Mutating a nanobody against a PAS domain-containing protein

The target is a PAS domain-containing protein from Nitrososphaerota, and the sequence here may be a single domain of it.

Target sequence: MSKQNFPVSGIACDLQGTITEFGKGAEELFGYTKEELIGKGNVGMFHIEENLQTLVPLLLKTASEKGEWEDIVELVRKDGSHFKGRLNVKPLMKDGQQIGFMGKTEFVENV

Starting nanobody (VHH): EVQLVESGGGLVQAGGSLRLSCVASGIALSSGLRAWYRQPPGNERDWVATIQKEIIIYADSVKGRFTVSRDNAKNTLYLQMNSLEPEDTATYYCWDRRRKIWGQGTLVTVSS

Predicted structure:
Amino acid sequence: MSKQNFPVSGIACDLQGTITEFGKGAEELFGYTKEELIGKGNVGMFHIEENLQTLVPLLLKTASEKGEWEDIVELVRKDGSHFKGRLNVKPLMKDGQQIGFMGKTEFVENV
Amino acid sequence: EVQLVESGGGLVQAGGSLRLSCVASGIALSSGLRAWYRQPPGNERDWVATIQKEIIIYADSVKGRFTVSRDNAKNTLYLQMNSLEPEDTATYYCWDRRRKIWGQGTLVTVSS
């Protein structure tokens, strides 16, 4: 079976991880609507529980200090299904100040 | 074969220090994500610290007392433990995220 061509997921959040932008590709990949999440959801909700304290803070710190973090990670959809995605995280800048993070996710495979 | 081997554990009085080592074979510690965990007697494993390249994060319970470092030439990961407390008594493990492998562990006992 050929690999499906998923659009790249784009998600933005503030410094506390509260979702501020949720792109169409993100809706398709994660199974949420932007109306469900903007101002309400936290980007940690997409990560498996074991990664929340052991990986997520490190990737955010790396993005802030080095300008980018990228790796393949296991992620969770609204329906509870898991997949591996190539996650790229960069600091979100406004007027020279970091105001949050921008994450892009490329689907790799279902788990 | 990929192996992680911890050493440096022992008995130490409260307030003391120990340095643990984790020597890797079959993988290079210069890249990838590694962690230290510990398992107190009769309890589950607890996360201690994570390192990837030069970025390190610590559990709140050990911040300011424990320091992770890596010597790439010796393919060795270190955990420097200072100001030890009896609550730090545990078997300490190093862990490789990608391969999900553990070392055999090294026991640290902190007496009051």
């Amino acid at each position: 079976m050929s690999k499906q061509n998923f659009p790249v997921s784009g998600i933005a959040c503030d410094l506390q991880g509260t979702i501020t932008e949720f792109g169409k590709g993100a809706e398709e990949l994660f199974g949420y609507t932007k109306e469900e999440l903007i101002g309400k959801g936290n980007v940690g909700m997409f990560h498996i529980e074991e990664n929340l304290q052991t990986l997520v803070p490190l990737l955010l710190k790396t993005a802030s200090e080095k300008g980018e973090w990228e790796d393949i990670v296991e992620l969770v959809r609204k329906d509870g299904s898991h997949f591996k995605g190539r996650l790229n995280v960069k600091p979100l800048m406004k007027d020279g100040q970091q105001i949050g993070f921008m994450g892009k996710t490329e689907f790799v495979e279902n788990v | 074969e990929v192996q992680l081997v911890e050493s440096g554990g022992g008995l130490v009085q409260a307030g003391g220090s120990l340095r643990l080592s984790c020597v890797a074979s079959g993988i290079a510690l210069s890249s990838g994500l590694r962690a230290w965990y510990r398992q107190p007697p009769g309890n589950e494993r607890d996360w201690v610290a994570t390192i990837q390249k030069e970025i390190i994060i610590y559990a709140d319970s050990v911040k300011g007392r424990f320091t992770v470092s890596r010597d790439n030439a010796k393919n060795t990961l270190y955990l420097q433990m200072n100001s030890l407390e009896p609550e730090d008594t545990a078997t300490y493990y190093c862990w490789d995220r990608r391969r999900k492998i553990w070392g055999q562990g090294t026991l640290v006992t902190v007496s009051s």

Numbering runs sequentially along each chain, without an antibody scheme. The site centres on a largely helical stretch of the target, where nonpolar Leu55, Pro57 and Leu58 lie among Gln53, Thr54, Lys61, Thr62 and Lys66, with Trp69 on a nearby strand. The starting binder meets it mainly through CDR2, the second of its three binding loops.

All structures and binding effects here are inferred by computation, not observed. Each candidate is made from and compared with the baseline, the best design so far.

Problem: Binder Ile55, in CDR2, rests against target Leu58, Lys61 and Thr62. How would Ile55→Val change the binder's engagement with the target?

Solution: It leaves predicted engagement about the same, so the baseline stays. Valine reaches the same residues, suggesting that isoleucine's extra carbon adds little.

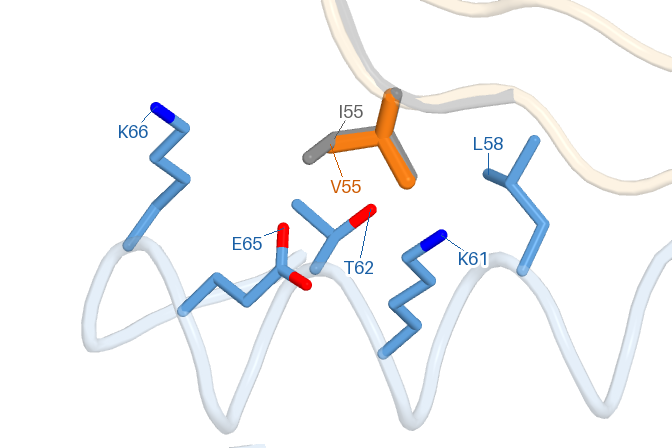
Binder Ile55→Val, with the old side chain in gray, the new one in orange, and target Leu58, Lys61, Thr62, Glu65 and Lys66 in blue. These views use one predicted model apiece and draw its polar contacts as dashes; the text goes by what most predictions agree on, which may be fewer bonds.

Problem: At that same contact with target Leu58, Lys61 and Thr62, is binder Ile55→Arg likely to strengthen binding?

Solution: No, it is predicted to weaken it greatly. The binder can no longer be placed reliably. A long, positive side chain plausibly suits neither the target's leucine nor its nearby lysines.

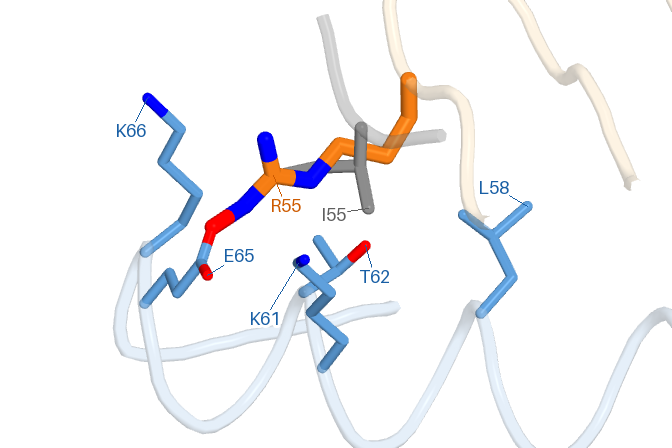
Binder Ile55→Arg beside target Leu58, Lys61, Thr62, Glu65 and Lys66.

Problem: Binder Ile56, in CDR2, hydrogen-bonds through its backbone to target Lys61. How does Ile56→Thr rate as a modification?

Solution: Neutral, most likely, and it is not kept. Threonine preserves the bond, as expected for a contact made by the main chain.

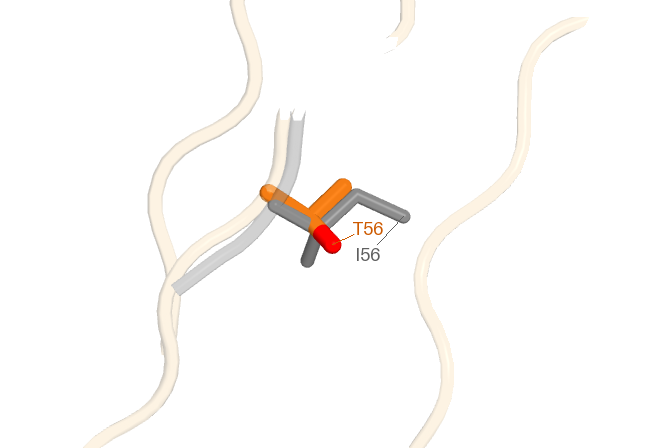
Binder Ile56→Thr, with no target residue close enough to draw.

Problem: Binder Glu54, in CDR2, lies against target Lys66 and forms a salt bridge with it. How would Glu54→Asp change engagement?

Solution: It strengthens predicted engagement and becomes the baseline. Aspartate gives up the packing but keeps the salt bridge, while binder Ile55 gains contact with target Lys66. The shorter acid may let the loop settle closer without sacrificing the charge pair.

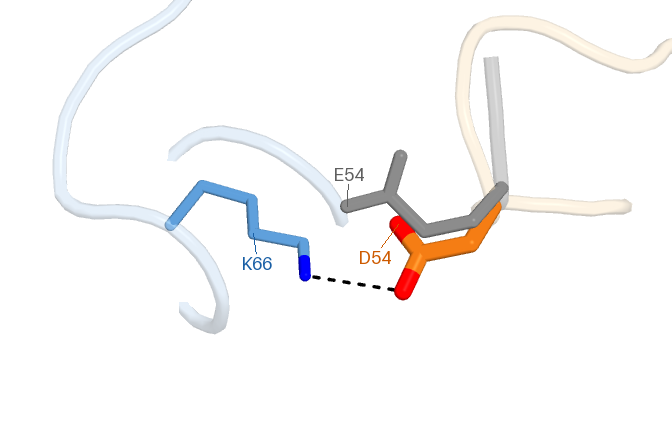
Binder Glu54→Asp beside target Lys66.

Problem: Binder Ile57, in CDR2, touches target Thr54, Pro57 and Leu58. Is Ile57→Val likely to strengthen binding?

Solution: Yes, the prediction improves, and Val57 joins Asp54 in the baseline. Valine keeps target Pro57 and Leu58 but releases Thr54, which binder Tyr37 and Thr50 now pack against. The backbone bond from binder Ile56 to target Lys61, seen at the start, also registers again. Trimming the side chain may make room for its neighbours.

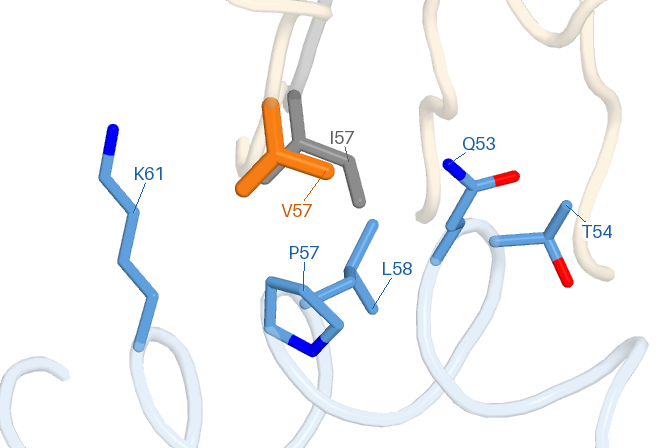
Binder Ile57→Val among target Gln53, Thr54, Pro57, Leu58 and Lys61.

Problem: Binder Asp54 makes the salt bridge to target Lys66. How does Asp54→His rate?

Solution: Very harmful, by prediction. Histidine finds no stable target contact, although binder Leu33 gains packing with target Leu55. A mostly uncharged ring probably cannot replace an acid opposite lysine.

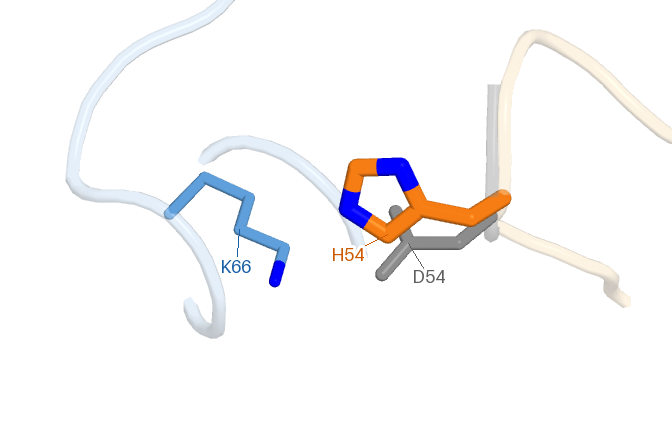
Binder Asp54→His near target Lys66.

Problem: Binder Thr50, in CDR2, hydrogen-bonds to the backbone of target Thr54 and sits against Thr54 and Leu58. How would Thr50→Ile change engagement?

Solution: It sharply weakens modelled engagement. Isoleucine retains the packing but cannot make the hydrogen bond, and binder Ile55 loses target Leu58. Threonine's hydroxyl appears to position the loop in a way that nonpolar bulk cannot.

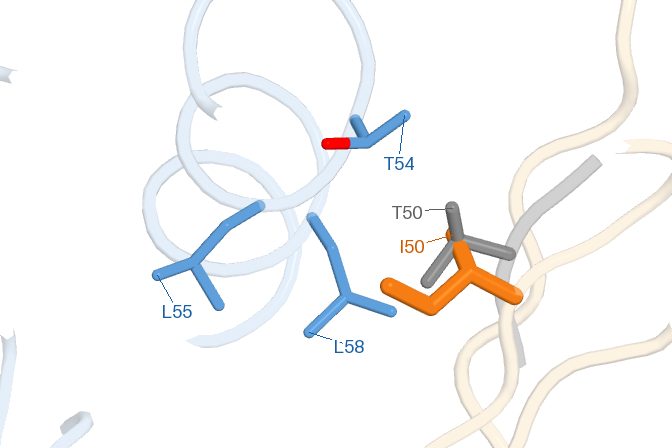
Binder Thr50→Ile beside target Thr54, Leu55 and Leu58.

Problem: Binder Leu33, in CDR1, only grazes target Leu55 and Leu58. Is Leu33→Pro likely to strengthen binding?

Solution: No, predicted binding is much weaker. Proline packs against target Leu55, and binder Arg97 trades a salt bridge with target Asp71 for hydrogen bonds to target Asn51 and Thr54. Binder Tyr37 and Thr50 stop packing against target Thr54. The rearrangement seems to cost more than it returns.

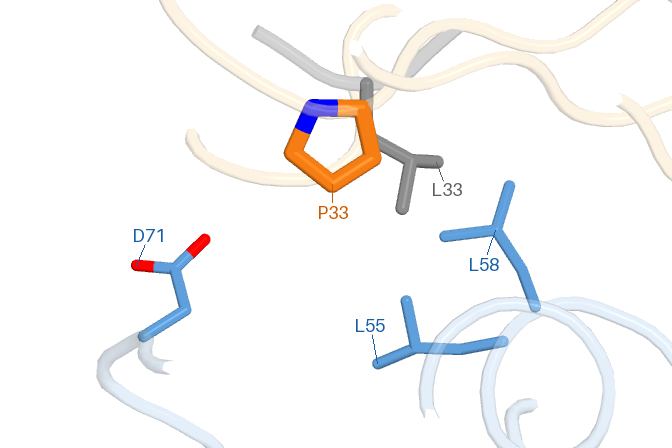
Binder Leu33→Pro with target Leu55, Leu58 and Asp71.

Problem: In the baseline, binder Ile55 touches target Leu58, Lys61, Thr62, Glu65 and Lys66, and binder Ile56 bonds to that Lys61. Binder Arg97, in CDR3, touches target Leu55, pairs with Asp71 and hydrogen-bonds to the backbone of Ile72. How does Ile55→Trp + Ile56→Tyr + Arg97→Trp rate?

Solution: Very harmful, most likely. No dependable bound arrangement emerges. The large aromatic side chains may crowd the interface, but the blame cannot be assigned to any one mutation.

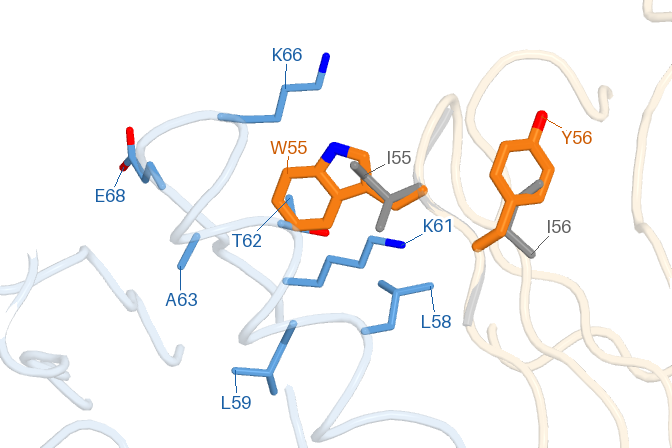
Binder Ile55→Trp + Ile56→Tyr laid onto the earlier design's pose, near target residues including Leu58, Lys61, Thr62 and Lys66.

Problem: Binder Ile55 spans target Leu58, Lys61, Thr62, Glu65 and Lys66. With Asp54 and Val57 now in the binder, how would Ile55→Val change engagement?

Solution: It again leaves predicted engagement essentially unchanged, and isoleucine stays. Valine touches only target Lys61 and Thr62, so the longer reach apparently contributes little.

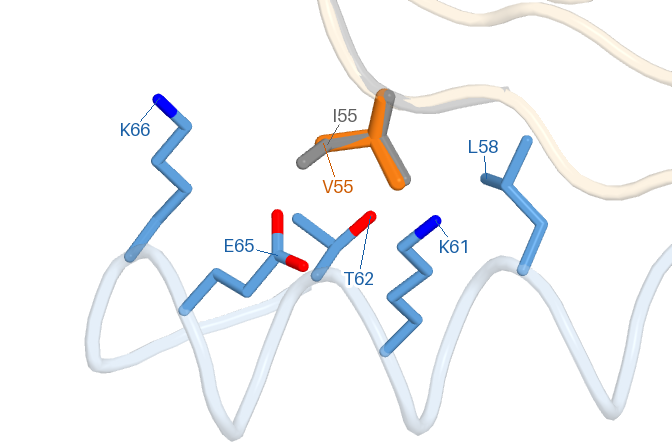
Binder Ile55→Val facing target Leu58, Lys61, Thr62, Glu65 and Lys66.

Problem: Binder Thr50 bonds to target Thr54, binder Ile55 lies along the target helix, and binder Lys100, in CDR3, brushes target Glu74. Is Thr50→Ile + Ile55→Pro + Lys100→Arg likely to strengthen binding?

Solution: No, it is expected to weaken it severely, and the binder's placement becomes uncertain. Thr50→Ile is damaging alone and could be explanation enough. The effects of the other mutations cannot be separated.

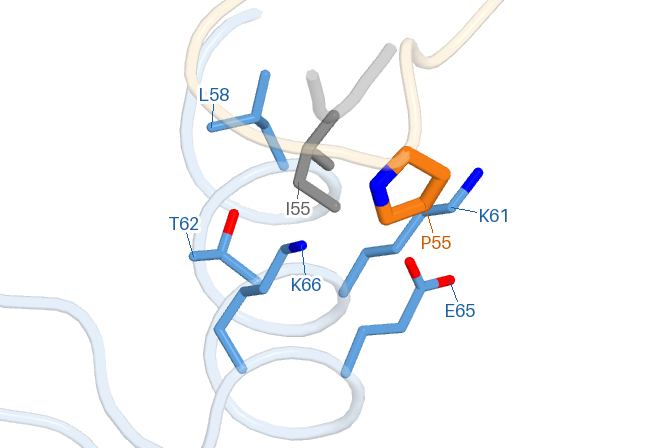
Binder Ile55→Pro laid onto the earlier design's pose, beside target Leu58, Lys61, Thr62, Glu65 and Lys66.

Problem: Binder Val57 sits against target Pro57 and Leu58. How does Val57→Tyr rate?

Solution: Very harmful to predicted binding. Tyrosine touches the same residues, so the contacts do not explain the drop. With valine also beating isoleucine, limited space is a reasonable inference.

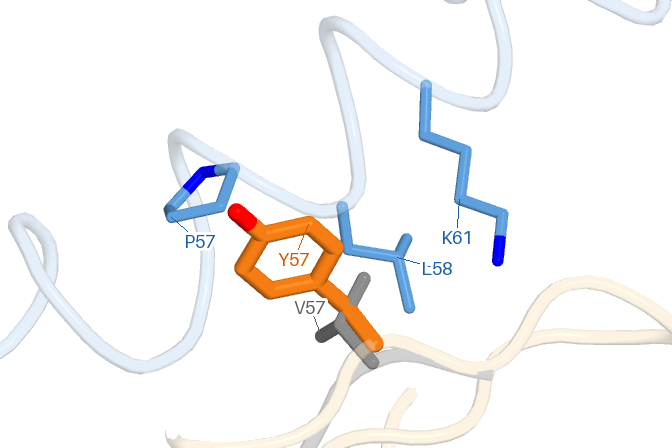
Binder Val57→Tyr beside target Pro57, Leu58 and Lys61.

Problem: Binder Thr50 meets target Thr54 and Leu58, while the binder's CDR3 residues Trp95 and Lys100 skim target Glu50 and Glu74, respectively. How would Thr50→Asn + Trp95→Asn + Lys100→His change engagement?

Solution: It greatly weakens computed engagement, leaving no trustworthy model of the complex. Asparagine may miss threonine's hydrogen-bond geometry, or losing tryptophan may unsettle CDR3, but this candidate isolates neither.

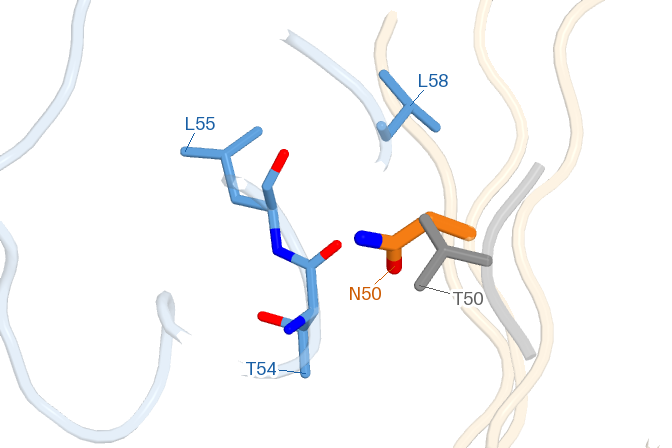
Binder Thr50→Asn near target Thr54, Leu55 and Leu58.

Problem: Binder Leu33 lies just within reach of target Leu55 and Leu58. Is Leu33→Gln likely to strengthen binding?

Solution: No, the prediction is far worse, with no well-defined docking. A polar amide may be poorly suited beside these leucines, however light the original contact.

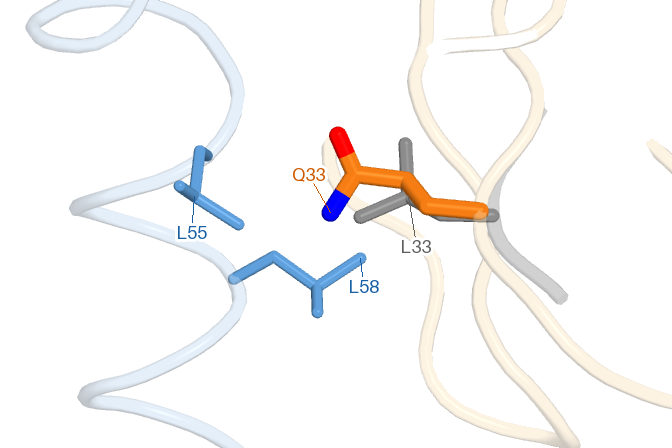
Binder Leu33→Gln beside target Leu55 and Leu58.

Problem: Binder Ile56 meets target Lys61 through its backbone alone. How does Ile56→Phe rate?

Solution: Harmful, most likely. The hydrogen bond survives, so the contacts offer no explanation. Isoleucine and threonine both branch next to the backbone and may support the local shape better than phenylalanine.

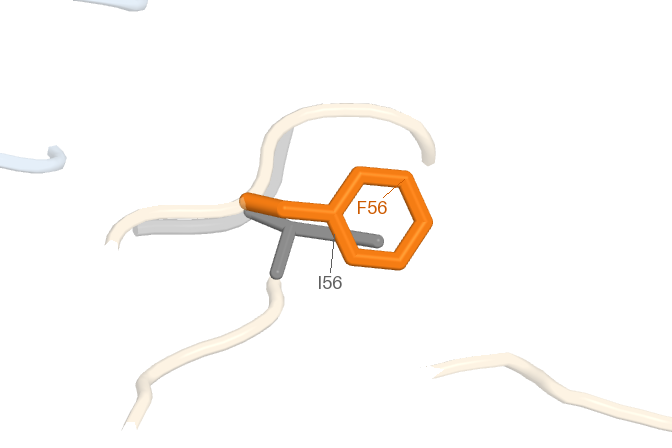
Binder Ile56→Phe, with no target residue near enough to appear.

Problem: Given binder Leu33's faint contact with target Leu55 and Leu58, how would Leu33→Val change engagement?

Solution: It weakens predicted engagement. Valine packs against target Leu55, but target Thr54 loses its packing with binder Tyr37 and Thr50 and its hydrogen bond to the latter. The shorter side chain may shift how the binder sits.

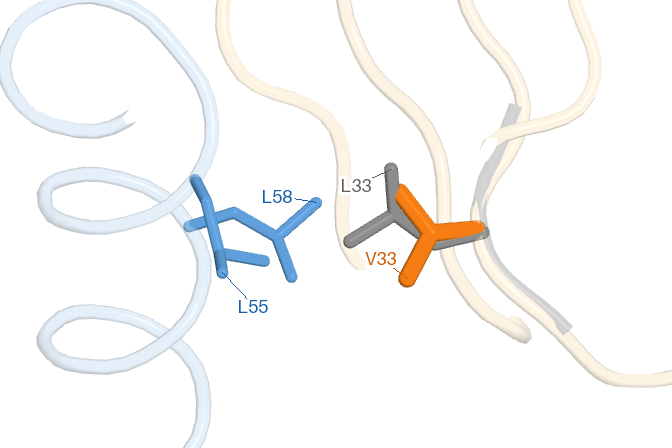
Binder Leu33→Val next to target Leu55 and Leu58.

Problem: Binder Asp54 pairs its charge with target Lys66. Is Asp54→Gln likely to strengthen binding?

Solution: No, modelled binding falls steeply. Glutamine hardly contacts the lysine and forms no salt bridge. Together with the histidine result, this suggests that the position needs negative charge and that polarity is not enough.

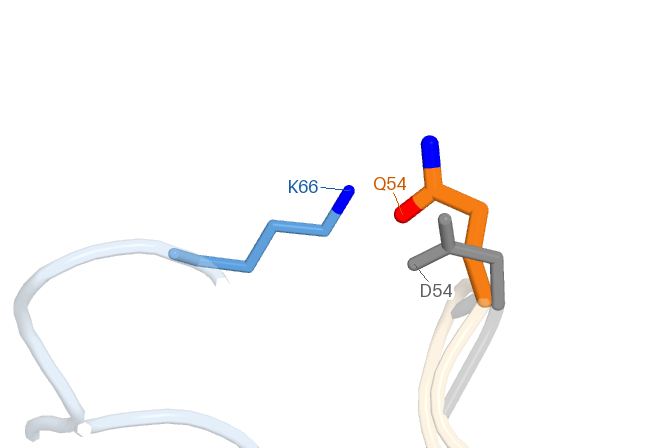
Binder Asp54→Gln near target Lys66.

Problem: Binder Leu33 grazes target Leu55 and Leu58, binder Ile55 lies along the helix from target Leu58 to Lys66, and binder Arg97 engages target Leu55, Asp71 and Ile72. How does Leu33→Pro + Ile55→Val + Arg97→Phe rate?

Solution: Beneficial, by prediction, and it becomes the baseline. Binder Pro33 meets target Leu55, binder Val55 touches target Lys61, Thr62 and Lys66, and binder Phe97 covers target Asn51, Thr54 and Leu55. Target Asp71 gains a hydrogen bond from binder Gln52 and a salt bridge with binder Arg98, while binder Lys100 pairs with target Glu50. Binder Tyr37 and Thr50 lose packing with target Thr54, as does binder Trp47 with target Gln53.

Alone, the proline is predicted to be very harmful and the valine neutral, and the phenylalanine is untested, so the credit belongs to the combination. Proline and phenylalanine may form a shared nonpolar surface over target Leu55 while other residues take over the charge pairing.

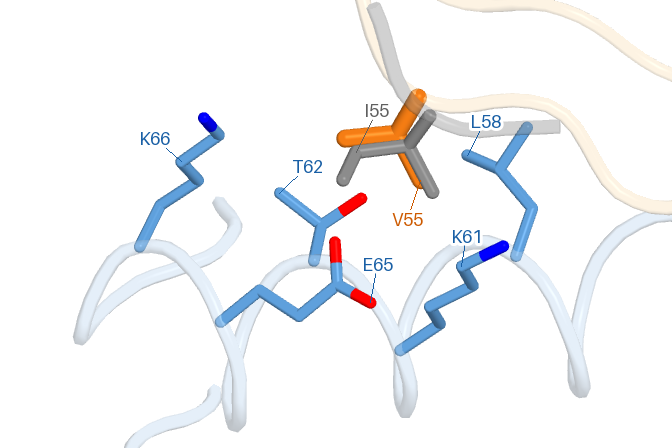
Binder Ile55→Val with target Leu58, Lys61, Thr62, Glu65 and Lys66.

The best design overall carries Leu33→Pro + Glu54→Asp + Ile55→Val + Ile57→Val + Arg97→Phe. It is predicted to be far better than the start, and its interface is modelled with confidence.

Final sequence: EVQLVESGGGLVQAGGSLRLSCVASGIALSSGPRAWYRQPPGNERDWVATIQKDVIVYADSVKGRFTVSRDNAKNTLYLQMNSLEPEDTATYYCWDFRRKIWGQGTLVTVSS

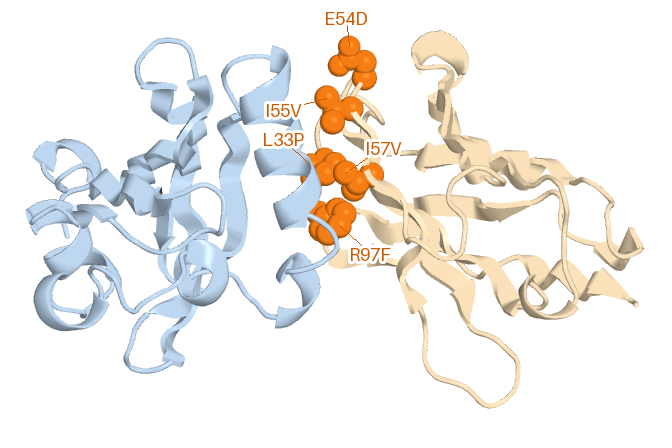
The whole final complex, with the target in pale blue, the binder in pale orange, and side chains that differ from the start as orange spheres.

What does this target want from a binder? The predictions favor a compact CDR2 against the helix around target Leu58. That means threonine at binder position 50 to bond with the backbone of target Thr54, an acid at binder 54, preferably aspartate, to face target Lys66, valine or isoleucine at binder 55, and valine at binder 57. Binder position 56 works through its backbone and accepts isoleucine or threonine. The binder's framework Trp47 and CDR2 Gln52 also contact the target, though neither is varied.

Around target Leu55, the predictions favor binder Pro33 and Phe97 as introduced together with Val55, with binder Arg98 and Lys100 meeting the target's acidic Asp71, Glu50 and Glu74. On the binder, they disfavor losing the hydroxyl at 50 or the charge at 54, arginine at 55, aromatic bulk at 56 or 57, and replacing Leu33 on its own with proline, glutamine or valine.